The target is the 3-oxoacyl-[acyl-carrier-protein] reductase MabA from Actinomycetes.

Target sequence: MNSGSARPLEGRVALVTGASRGIGAAIAKRFACEGAVVALGARSLDHPAQGVVPGTLRETVADIEAAGGHAVPYRLDLTSPESRAAVLDCVVADLGPVDILVNNAATAVFMPFTEITEKRLRLVTTVNYLAPFDLCQRVIPTMRARGGGWVLNISSYAGDIPTTPPPDPTYHFQTAYGSAKSALNRLTEALASEFYADSIVANTLAPVKAVLTEGVKVTLTEETLSDTSILEPVEAMAEAALALCTSDRDGLNGGMYKSLTLLEQLGRTIRTLDGKTLLEVS

Starting minibinder sequence: GKYEKMVKLFQAFVAEHRKLFDKLDDAPESDEDKRNDTLDQIELYPELFDLLNALIKLGDLKKAKKRLEEIAKSQGSDDLAEALKKIN

Every binding outcome here is computed from a predicted structure, and neither structures nor outcomes are measured.

## Variant 1: D50I and K57Y

In the starting binder, D50 rests against target A210 and K57 against target T170. In a word, the prediction for D50I with K57Y is worse. I50 adds contact with target Y157, but Y57 only grazes T170, and binder E47 loses its hydrogen bond to target T213. Either replacement could be responsible, and the start remains the current lead.

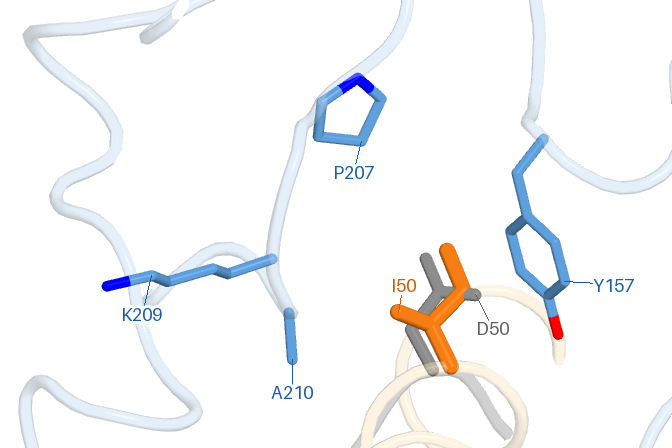
D50I beside target Y157 and A210, with the old side chain gray, the new one orange and target residues blue. Only one of the repeated predictions is pictured each time, with dashes for its possible hydrogen bonds; the text counts only contacts that most of the models share.

## Variant 2: K57I and E70L

Binder K57 touches target T170, while E70 hydrogen-bonds to target T221. Making both hydrophobic is a predicted loss for binding. I57 scarcely reaches the target, and L70 has no steady contact. Leucine's side chain cannot hydrogen-bond, which plausibly explains part of the loss.

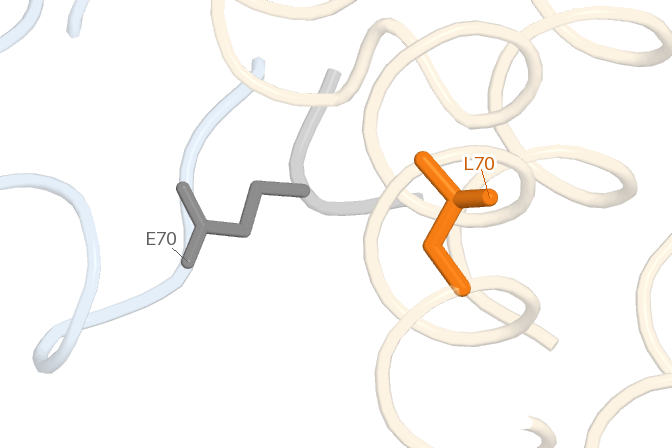
E70L, with the old binder overlaid on the new pose and no target residue near enough to draw.

## Variant 3: R18K and L55M

Binder R18 forms a salt bridge with target E115 and touches M111, and L55 lies against target I230. Given R18K and L55M, the binder is expected to bind as before. M55 keeps the I230 contact while K18 only brushes its neighbors, suggesting that this salt bridge is dispensable.

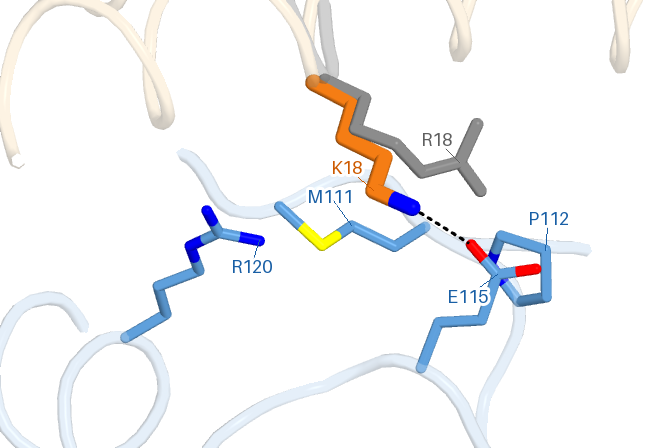
R18K near target M111, E115 and R120.

## Variant 4: D25E and F49V

Binder D25 pairs with target K119 and R120, and F49 contacts target F110 and Q174. With D25E and F49V, the modelled binder holds the target about as firmly. E25 keeps the R120 bridge and V49 still meets F110, so these may be the contacts that matter.

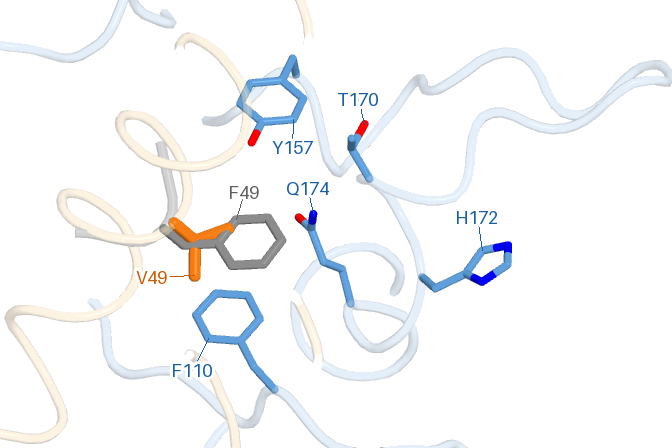
F49V near target F110 and Q174.

## Variant 5: P46T

P46, in the binder's second helix, sits against target A108, F110 and Y177. Predicted binding after P46T is stronger, and this variant becomes the current lead. T46 keeps A108 and F110 without adding a partner, so local contacts do not explain the gain. Farther away, binder E70 gains hydrogen bonds to target T224 and the T221 backbone. Proline lacks the backbone NH that helices use for hydrogen bonding, so removing it may let the binder settle better.

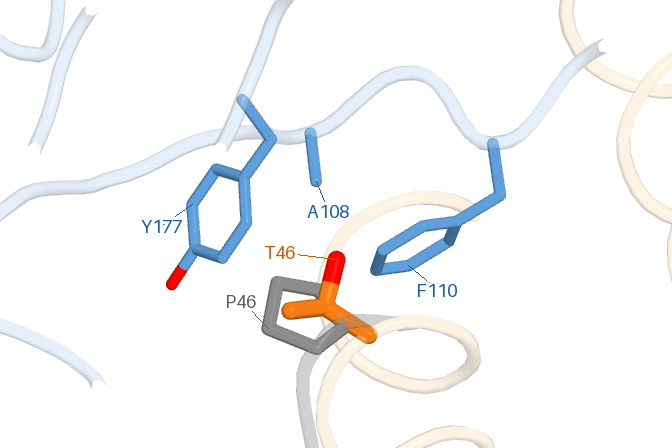
P46T beside target A108, F110 and Y177.

## Variant 6: H17M and F21W

In the first helix, binder H17 hydrogen-bonds to the backbone of target A108 and F110, while F21 touches target A108, V109, M111 and R120. The H17M and F21W mutant looks like an improvement in the prediction, and both replacements carry forward.

M17 leans on target F110 without histidine's hydrogen bonds. W21 now bonds to the A108 backbone and also reaches target L123 and V124. Tryptophan probably suits this patch because it combines a broad hydrophobic ring with an NH donor, although neither replacement is tested alone.

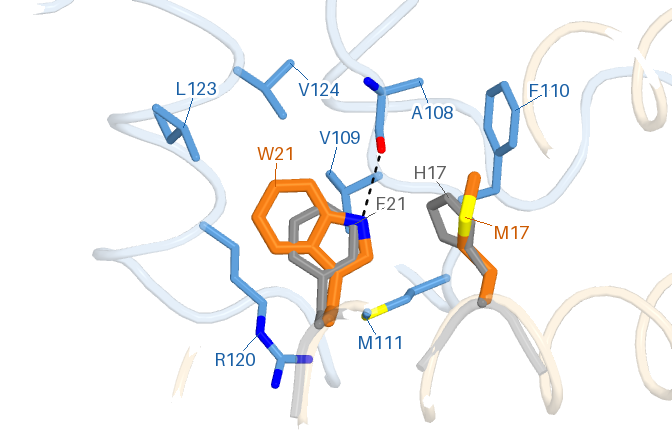
F21W and H17M among target A108, F110, M111, L123 and V124.

## Variant 7: I42Y and L51W

Binder I42 lightly brushes target T107 and A108, and L51 contacts target L220, I230 and L231. The computed verdict on I42Y with L51W, in a word, is worse. W51 adds target T224, and Y42 bonds to the backbone of target A108 and F110. Meanwhile, binder W21 loses its hold on A108 and V124. Tyrosine may compete with W21, or W51 may be too bulky: a new contact can come at the cost of an existing one.

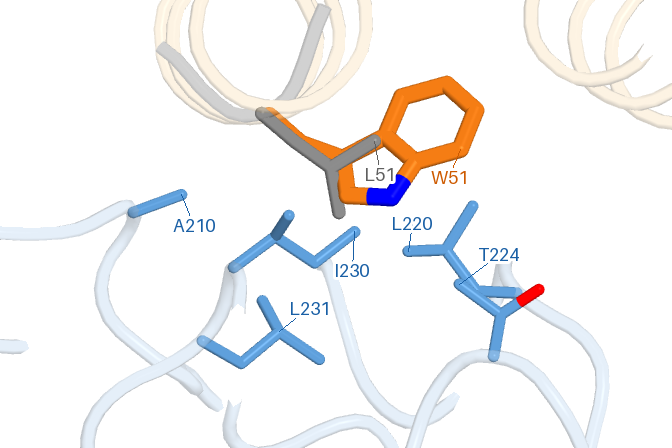
L51W near target L220, T224, I230 and L231.

## Variant 8: F10M and F49Y

Binder F10 lies against target P169, T170 and F173, and F49 against target F110 and Q174. F10M with F49Y is predicted to be binding-neutral. M10 keeps the same partners, while Y49 trades Q174 for a hydrogen bond to the target H172 backbone, apparently an even exchange.

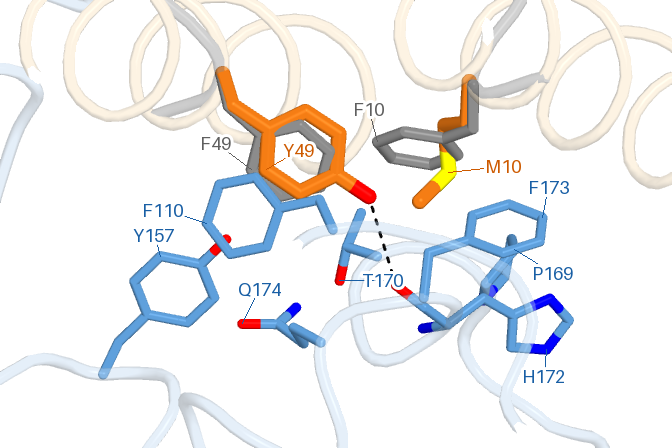
F10M and F49Y near target F110, P169, H172 and F173.

## Variant 9: L39M

Binder L39 rests on target R43. Carrying L39M, the binder is predicted to bind about as readily as before. Methionine also reaches target T107 and L123, but the cost of ordering its flexible chain may offset the extra contact.

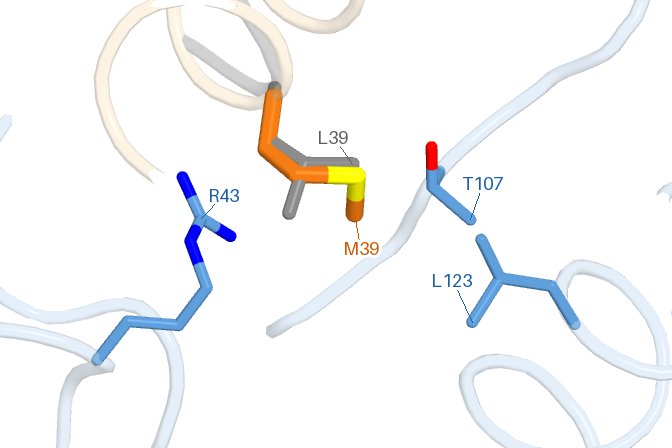
L39M beside target R43, T107 and L123.

## Variant 10: F10Y and E47W

Binder F10 touches target P169, T170 and F173, and E47 hydrogen-bonds to target T213. With F10Y and E47W, the computed grip is about as firm. Y10 preserves its contacts. W47 gives up the hydrogen bond but spreads across target R21, T213, G215 and V216, which may compensate.

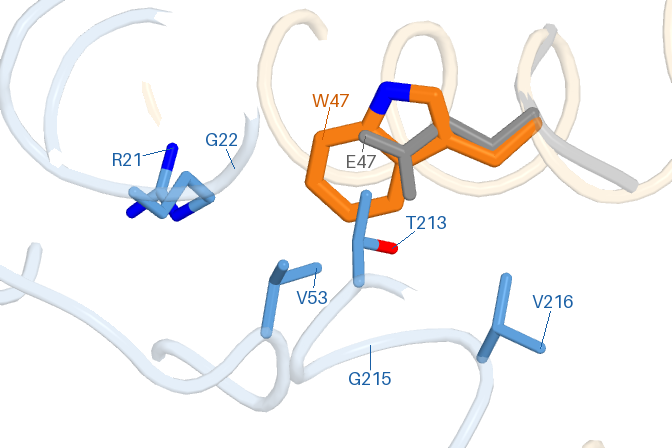
E47W near target R21, T213, G215 and V216.

## Variant 11: Q41L and E70K

Binder Q41 skims target V52 and V53, while E70 hydrogen-bonds to target T221 and T224. Modelled binding after Q41L and E70K is weaker. L41 settles against both valines, but K70 merely touches T221. Lysine cannot accept hydrogen bonds as glutamate does. Together with variant 2, this suggests that E70 matters, though both variants contain a second replacement.

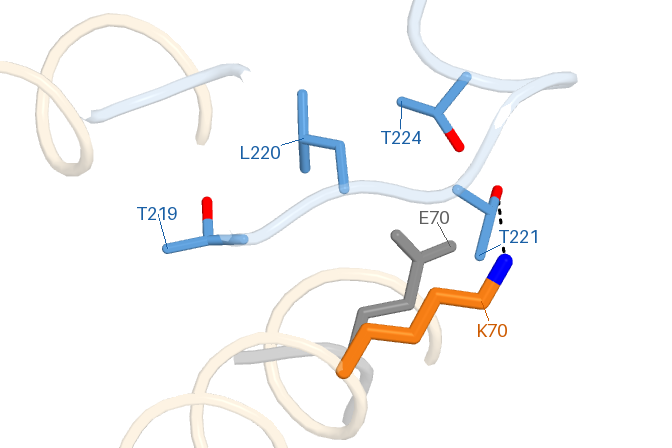
E70K near target T221 and T224.

## Variant 12: L51V and R67V

Binder L51 contacts target L220, I230 and L231, and R67 hydrogen-bonds to target T224. As modelled, the L51V and R67V mutant looks like a step forward, and it becomes the current lead. V51 sits against target A210 and L220, V67 makes only glancing contact, and binder K66 gains a salt bridge to target E223. Smaller side chains may let this region seat more comfortably, consistent with variant 7, but neither valine can be credited separately.

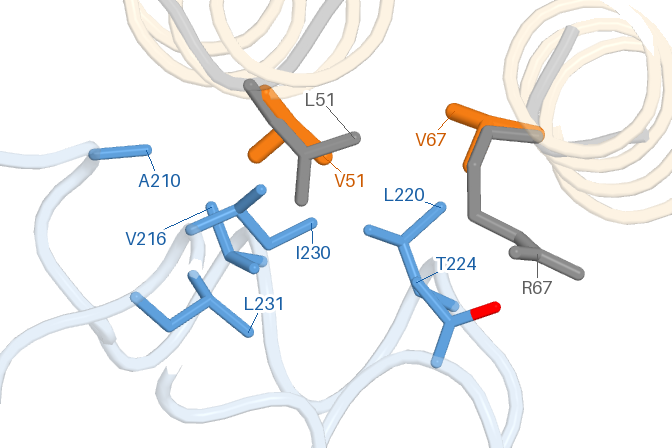
L51V and R67V near target A210, L220 and T224.

## Variant 13: D37Y

Binder D37 touches target P48. Summed up in a word, the predicted effect of D37Y is neutral. Y37 extends to target G51 and V52, so covering more of this loop seems to offer little.

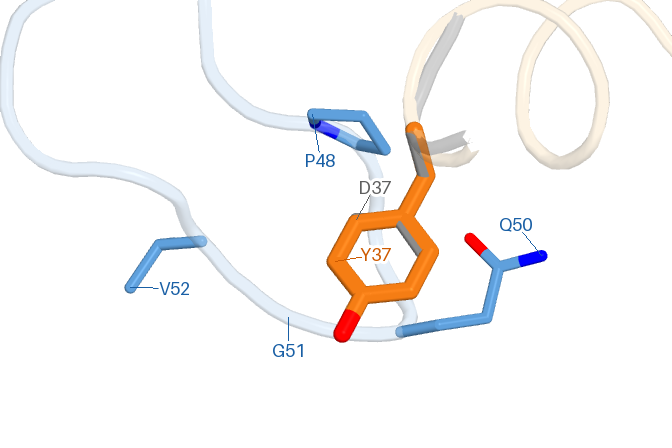
D37Y beside target P48, G51 and V52.

## Variant 14: M6K and F10Q

Binder M6 meets target P169, and F10 meets target T170 and F173. M6K with F10Q is computed to be neutral for binding. K6 still touches P169, while Q10 keeps F173 and bonds to the P169 backbone. Along with variants 8 and 10, this suggests that position 10 tolerates varied side chains that reach F173.

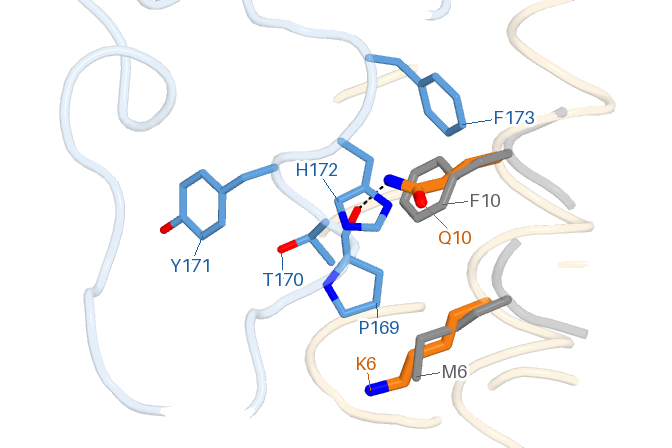
F10Q and M6K near target P169, T170 and F173.

## Variant 15: E43Q and L44Q

Binder E43 forms salt bridges with target R21 and R43, and L44 lies against target V53 and G215. Expected binding after E43Q and L44Q is about the same. Q43 loses both bridges, while Q44 adds hydrogen bonds to target T219 and the G215 backbone. The effects may cancel, or both may be small.

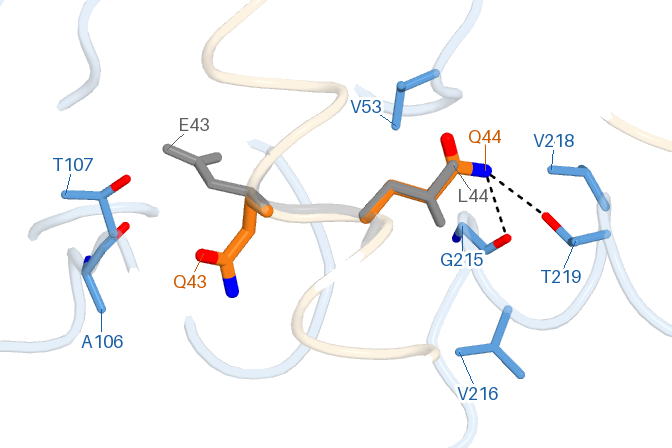
L44Q and E43Q near target V53, T107, G215 and T219.

## The design and its target

The best design overall is variant 12, which carries H17M, F21W, P46T, L51V and R67V. It is predicted to bind far better than the start, and its interface is modelled with confidence.

Final sequence: GKYEKMVKLFQAFVAEMRKLWDKLDDAPESDEDKRNDTLDQIELYTELFDVLNALIKLGDLKKAKKVLEEIAKSQGSDDLAEALKKIN

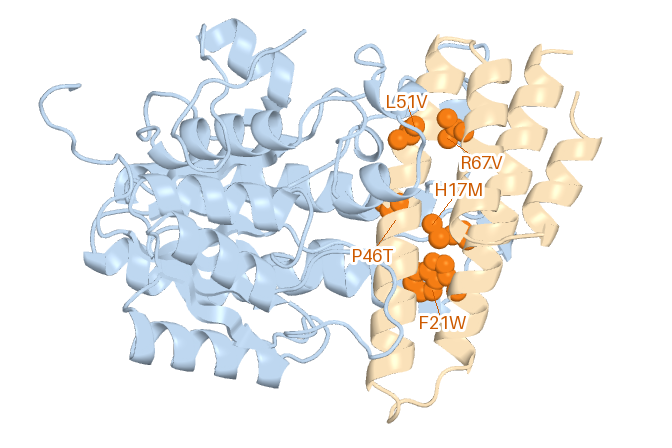
The final complex, with the target pale blue, the binder pale orange and side chains that differ from the start as orange spheres.

The predictions favor hydrophobic cover over target A108 to M111, L123 and V124. Tryptophan at binder position 21, paired with methionine at 17, supplies this along with a hydrogen bond to the target backbone. Nearby, threonine is preferred to proline at 46, the only gain traced to a single replacement.

Around target L220 to T224, the predictions favor compact valines at binder positions 51 and 67, taken together, and a hydrogen-bond acceptor such as glutamate at 70. The best design also sets binder D22 and D25 against target R120, and binder D40 and E43 against target R21 and R43, though not every salt bridge appears necessary.

The changes to avoid, each seen only in paired replacements, are giving up binder K57 or E70 and placing large aromatics at both 42 and 51. Binder positions 10, 37, 39 and 49 tolerate the alternatives tried, but extra contact alone does not ensure stronger predicted binding.